# Mutating a minibinder against a STAS/SEC14 domain-containing protein

Our target was an archaeal STAS/SEC14 domain-containing protein.

Target sequence: MKWVMHSNKKILYQDYTNLNGDKIAELIPIFTYLKLQYKEIDRLQLLNFTNSYGTKPALNALSEAARVTKHLYTKTAVLGMTGVKKILLNMLNRITSIGAKAFATEEKAKNWLIS

Starting binder: QIDKELDKKLKKEMKKLLDEYFSGMSKKTIDKLADVIVDNVEVIGKNFGDFEDDEDDESVLQVLAKLMKKLRKNPNSPVFKKLMAIIAAD

Co-folded model of the target and the binder:
Amino acid sequence: MKWVMHSNKKILYQDYTNLNGDKIAELIPIFTYLKLQYKEIDRLQLLNFTNSYGTKPALNALSEAARVTKHLYTKTAVLGMTGVKKILLNMLNRITSIGAKAFATEEKAKNWLIS
Amino acid sequence: QIDKELDKKLKKEMKKLLDEYFSGMSKKTIDKLADVIVDNVEVIGKNFGDFEDDEDDESVLQVLAKLMKKLRKNPNSPVFKKLMAIIAAD
Repeated sequence: MKWVMHSNKKILYQDYTNLNGDKIAELIPIFTYLKLQYKEIDRLQLLNFTNSYGTKPALNALSEAARVTKHLYTKTAVLGMTGVKKILLNMLNRITSIGAKAFATEEKAKNWLIS
Repeated sequence: QIDKELDKKLKKEMKKLLDEYFSGMSKKTIDKLADVIVDNVEVIGKNFGDFEDDEDDESVLQVLAKLMKKLRKNPNSPVFKKLMAIIAAD
């Protein structure tokens, strides 16, 4: 997890690429702890799920992380929401109200985050 | 580890989606379909979750239609058989 710059704006990038859902469920609490230590307000975040898949433990960890941290972020973008993962995202957005938006490319996601 | 509260919320949202998709289907049948889909979310994601015609700005109902099309092309899958048995019993 790292801060990246896009057109002079900071975006918190979270790499969940090429992971099974059990590994995602392990990482999310660690990243959530770190997010709560940062002092920035009105943050932008980008989560990359490319070549990863959802399990119930991963969905549970994502829902809990959203509940605890959503007040820190003004926009959330996600990558790798292909096929049926779009249904999972729709349901999690309704449950958590985080308002995450899916994009096909990192560039489109970053441009939306700073707009 | 699955939170029972999250599982209940996922099934609730899936029931709403299926109710929109299957106009006129009984609530009992919708509930059973939602249970099967949510209980098999990993298998569905691994085996039927990728679409050749995937698009960026699809509605959730359009994505569900593509999933149902994918499942129908795989009639021997246990998930498809469970779904069809529930529909046929309505």

Every structure and binding effect I describe was predicted by computation rather than measured.

## 1. Position 2

We began with I to V at position 2, in the binder's opening loop, and predicted affinity came out flat. Isoleucine rested against target K56. Valine, smaller but similarly branched and nonpolar, kept that contact and also met P57. The starting design remained our baseline.

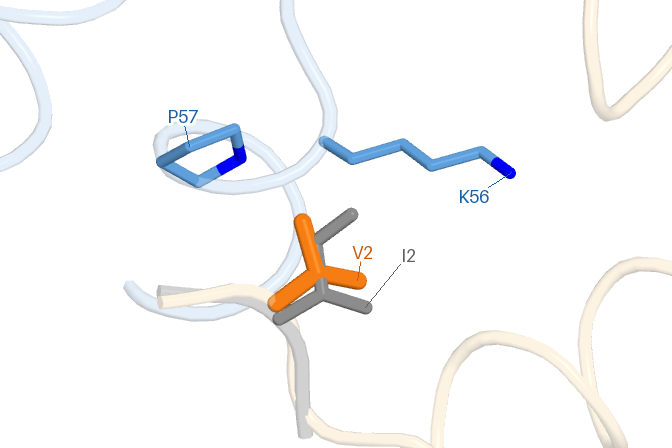
I to V at position 2, with the old side chain gray, the new one orange, and target K56 and P57 blue. In every panel, a dashed line is a polar contact in that particular model; the text counts only contacts that most of the models share.

## 2. Position 13

Computed against the baseline, E to W at position 13, in helix 1, was strongly negative for binding. Glutamate lay along target M91, R94 and I95. Tryptophan gave up I95 and reached I87 and N90, while binder M14 and L64 lost their hydrophobic contacts. The bulky ring may have crowded its neighbors off the target.

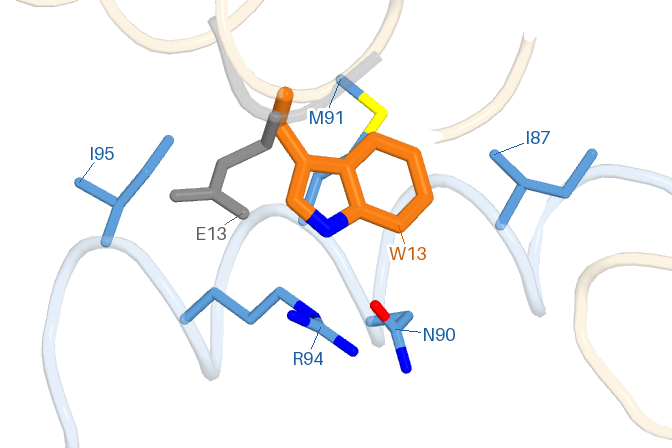
E to W at position 13, with target I87, N90, M91, R94 and I95.

## 3. Position 55

The mutant with E to S at position 55 was predicted to keep its affinity. This loop residue hydrogen-bonded to target K86 through its backbone, which serine could do too.

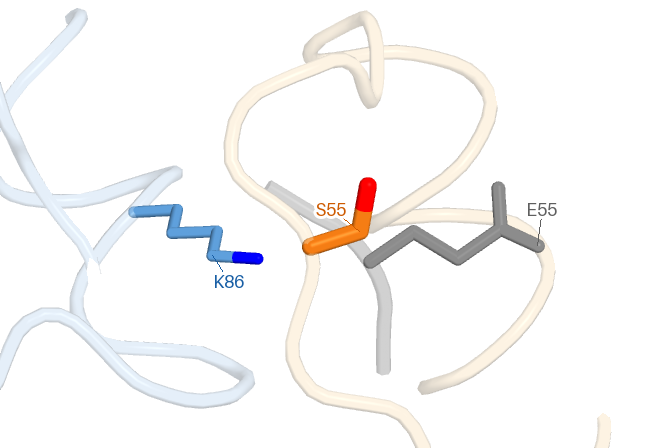
E to S at position 55, with target K86.

## 4. Position 54

For D to Y at position 54, in the same loop, predicted affinity went down. Aspartate touched target T82, hydrogen-bonded to the G83 backbone and formed a salt bridge with K86. Tyrosine instead leaned on M81, T82 and A104, and binder E58 also lost its bridge to target K86. New contacts from binder D56 and V63 apparently could not replace that polar network.

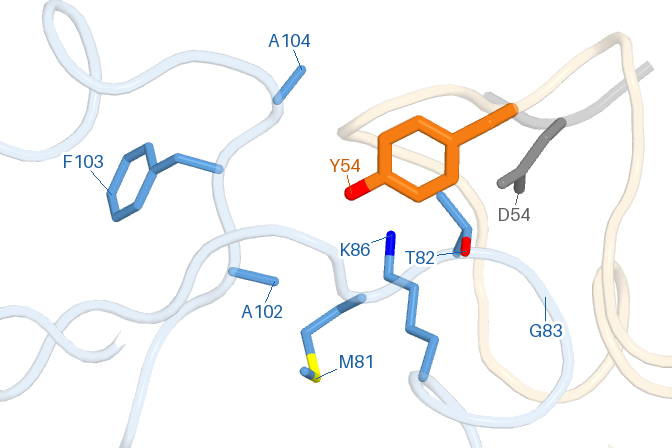
D to Y at position 54, with target M81, T82, G83, K86 and A104.

## 5. Position 3

Compared with the baseline, D to R at position 3, in the opening loop, was computed to weaken binding. Aspartate only grazed target N60. Arginine lay against both P57 and N60, but binder E42 lost touch with target Y53. Placing a positive charge near target K56 may have been unfavorable.

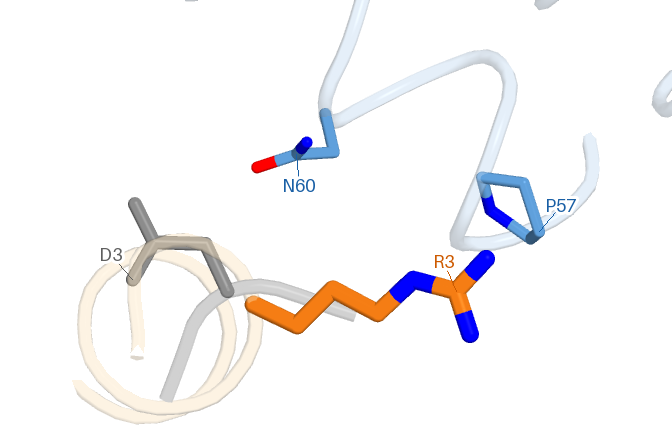
D to R at position 3, with target P57 and N60.

## 6. Position 50

The mutant with D to E at position 50 gained predicted affinity. In the loop after helix 2, aspartate scarcely reached target T82. Glutamate settled against it and made a hydrogen bond, while binder F51 picked up target V84. The extra methylene probably gave the same charged group the reach it needed. This mutant became the baseline.

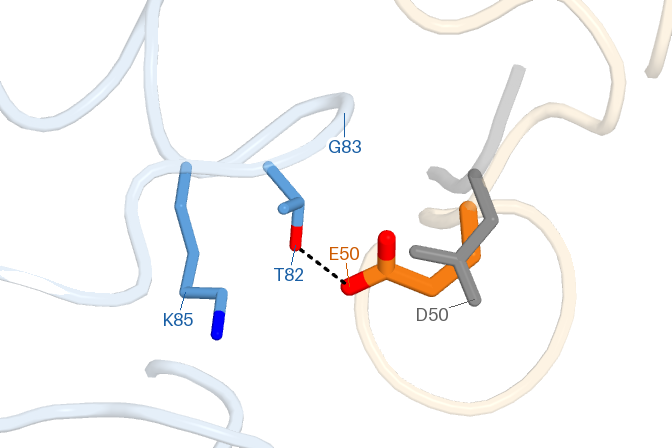
D to E at position 50, with target T82, G83 and K85.

## 7. Position 44

With I to L at position 44, in helix 2, predicted affinity fell. Isoleucine sat against target V84, whereas leucine only brushed it. Binder F51 and L67 lost V84 too, and binder E50 fitted less closely against target T82. Simply moving a side-chain branch seemed to loosen the whole cluster.

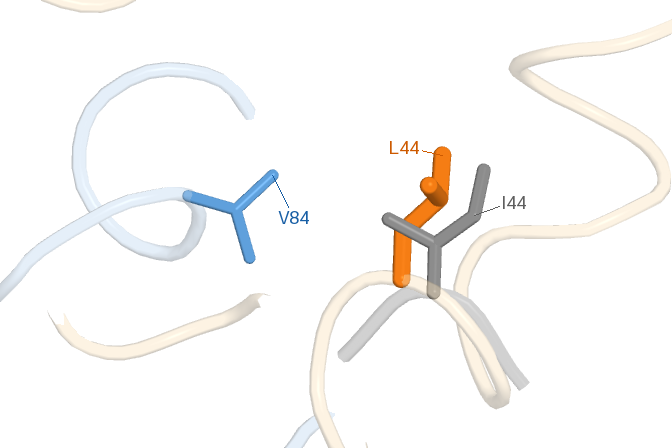
I to L at position 44, with target V84.

## 8. Position 67

Against the baseline, L to I at position 67, in helix 3, was computed to be far worse for binding. Both residues touched target V84, but binder I44 and F51 lost it, and E50 loosened against target T82. Binder L17 did gain target I87. I suspect that branching next to the backbone disturbed the fit around V84.

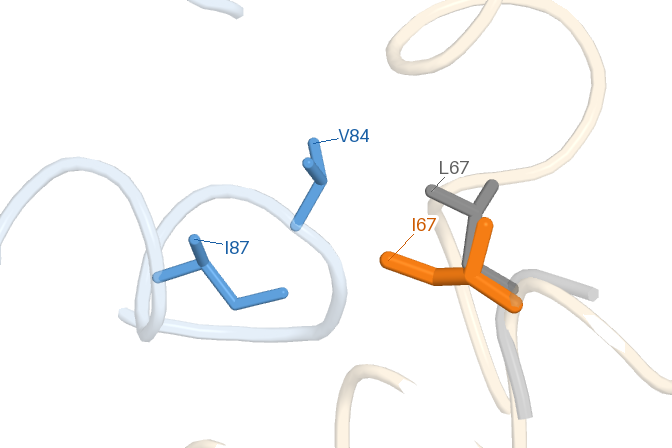
L to I at position 67, with target V84 and I87.

## 9. Position 6

The mutant with L to F at position 6, in helix 1, was predicted to gain affinity. Leucine nestled among target L59, N60, S63 and I95. Phenylalanine kept them all and reached L92, suggesting that the larger ring filled spare hydrophobic space.

Nearby, binder L10 shifted from target I95 to L59, binder I2 gained target N60, and binder L17 gained target M91. The new baseline carried both F6 and E50.

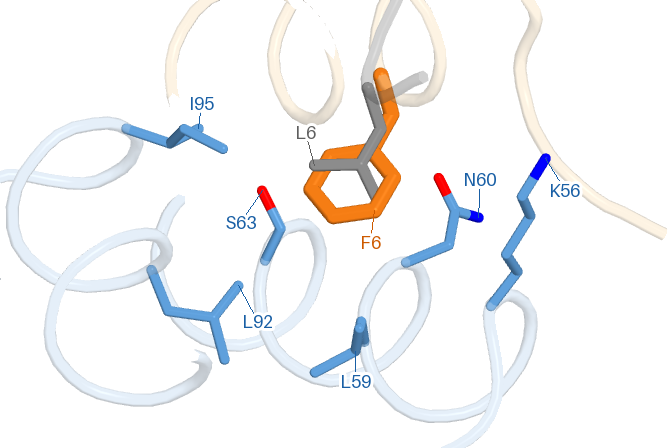
L to F at position 6, with target L59, N60, S63, L92 and I95.

## 10. Position 55

For E to K at position 55, predicted affinity stayed level. The loop's backbone hydrogen bond to target K86 survived the charge reversal, although binder F51 slipped off target V84. As with serine, the side chain seemed to matter little, and the baseline stood.

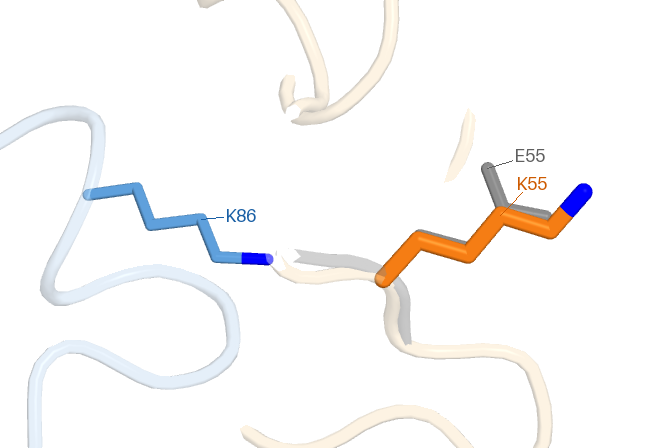
E to K at position 55, with target K86.

## 11. Position 2

Computed on the updated baseline, I to V at position 2 was neutral for binding. Isoleucine now touched target K56 and N60. Valine traded N60 for P57, while the backbone of binder D3 hydrogen-bonded to target N60. It looked like an even exchange, and isoleucine stayed.

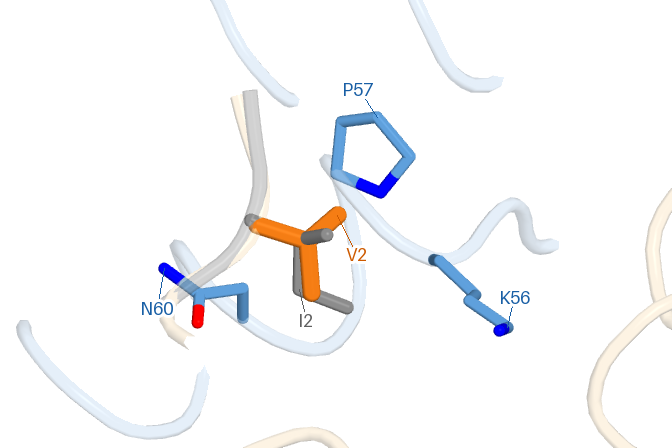
I to V at position 2, with target K56, P57 and N60.

## 12. Position 15

The mutant with K to R at position 15, in helix 1, kept its predicted affinity. Neither positively charged residue made a lasting contact with the target, and the mutation was not carried forward.

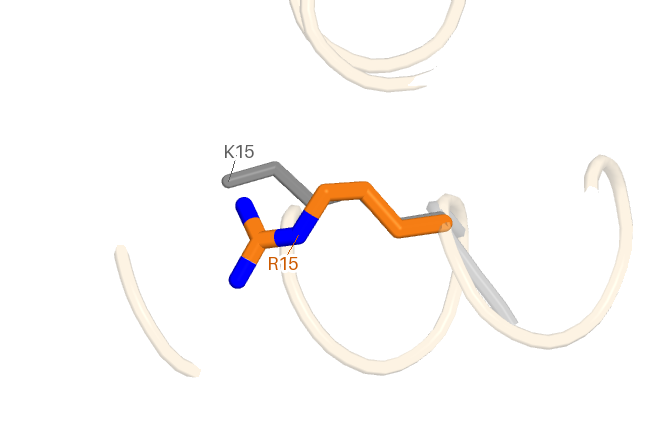
K to R at position 15, with no target residue near enough to draw.

## 13. Position 67

With L to M at position 67, predicted affinity held steady. Like leucine, methionine touched target V84, and the surrounding contacts survived. Its flexible, unbranched chain presumably fitted this helix position where isoleucine could not. The baseline retained leucine.

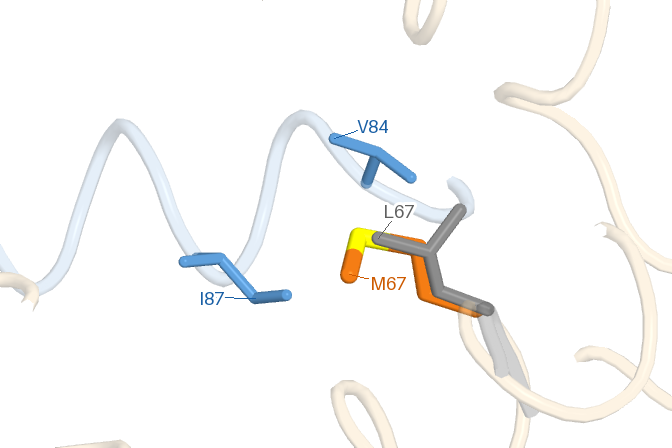
L to M at position 67, with target V84 and I87.

## 14. Position 45

Set against the baseline, G to D at position 45, in helix 2, left computed binding about the same. Glycine hardly met target Y53. Aspartate lay against Y53 and K85, hydrogen-bonded to the G54 backbone and formed a salt bridge with K85, as binder E50 now did too.

Why no gain? The contacts did not explain it, though stripping water from charged groups can cost as much as their new bonds return. Glycine stayed.

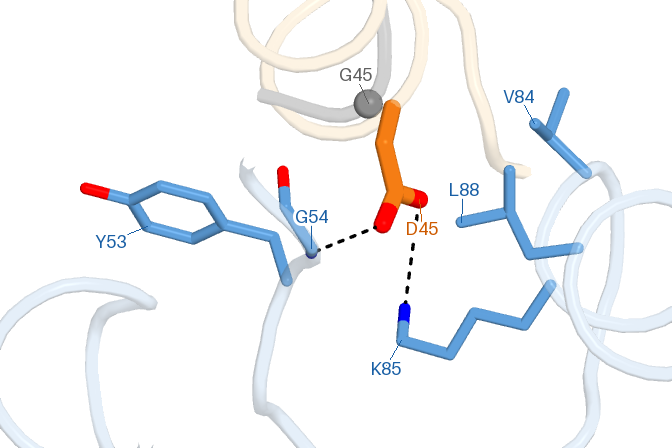
G to D at position 45, with target Y53, G54 and K85.

## 15. Position 56

The mutant with D to N at position 56 was predicted to retain its affinity. Either residue merely skimmed target K86 and A104 from the loop, so the charge probably contributed little. The baseline was unchanged.

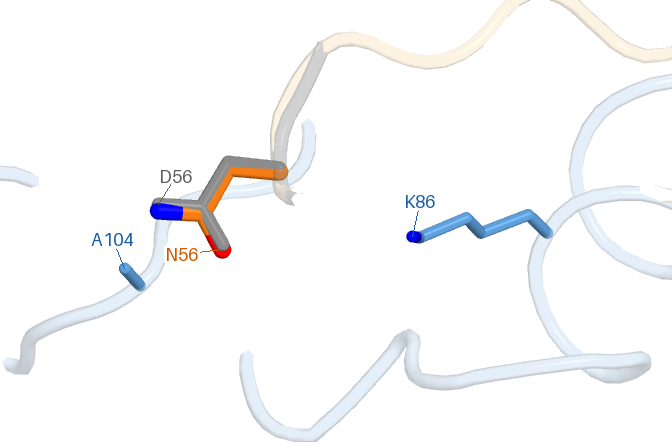
D to N at position 56, with target K86 and A104.

## 16. Position 6

For F to R at position 6, predicted affinity dropped. Arginine kept target N60 and formed a salt bridge with E64, but abandoned L59, S63, L92 and I95. Binder I2 lost its contacts, while binder D7 and L10 gained some. The salt bridge apparently could not make up for removing the ring from a largely hydrophobic patch.

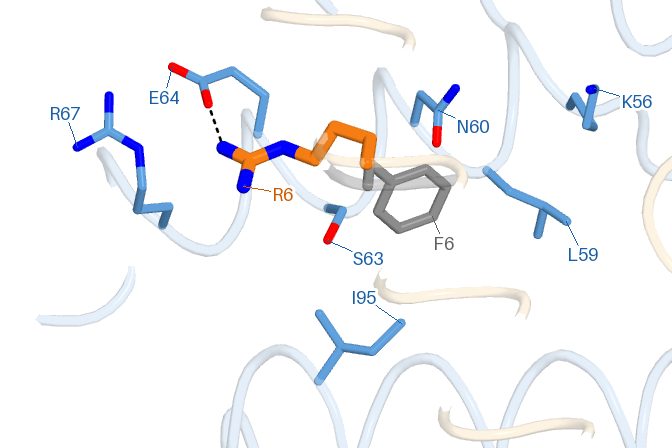
F to R at position 6, with target L59, N60, S63, E64 and I95.

## What this target wants from a binder

Our best design combined D to E at position 50 with L to F at position 6. It was predicted to bind far better than the start, with a confidently modelled interface.

Final binder: QIDKEFDKKLKKEMKKLLDEYFSGMSKKTIDKLADVIVDNVEVIGKNFGEFEDDEDDESVLQVLAKLMKKLRKNPNSPVFKKLMAIIAAD

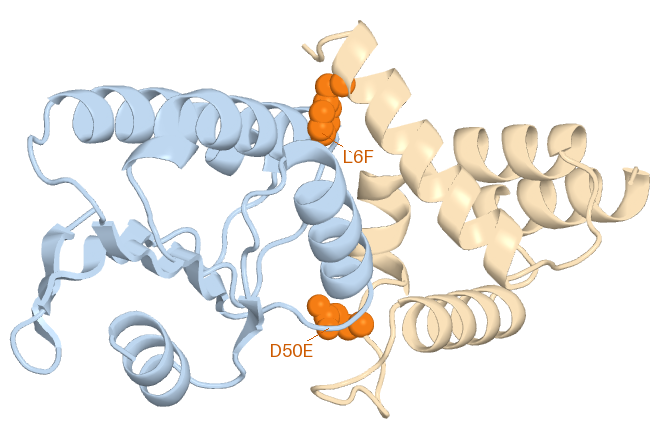
The final complex, with the target pale blue, the binder pale orange and the mutated side chains, F6 and E50, as orange spheres.

So what did the predictions favor? On helix 1, they favored a large hydrophobic side chain at binder position 6, facing target L59, L92 and I95, with binder L10, M14 and L17 covering target M91. Around target V84, shape appeared decisive: isoleucine suited binder position 44, and leucine or methionine suited 67.

In the binder's loop, they favored acids: glutamate at 50 to reach target T82, and aspartate at 54 for target G83 and K86. Binder positions 2, 15, 45, 55 and 56 tolerated the mutations tried, without predicted benefit.

The predictions argued against arginine at binder position 3 or 6, tryptophan at 13, tyrosine at 54, and swapping leucine and isoleucine beside target V84.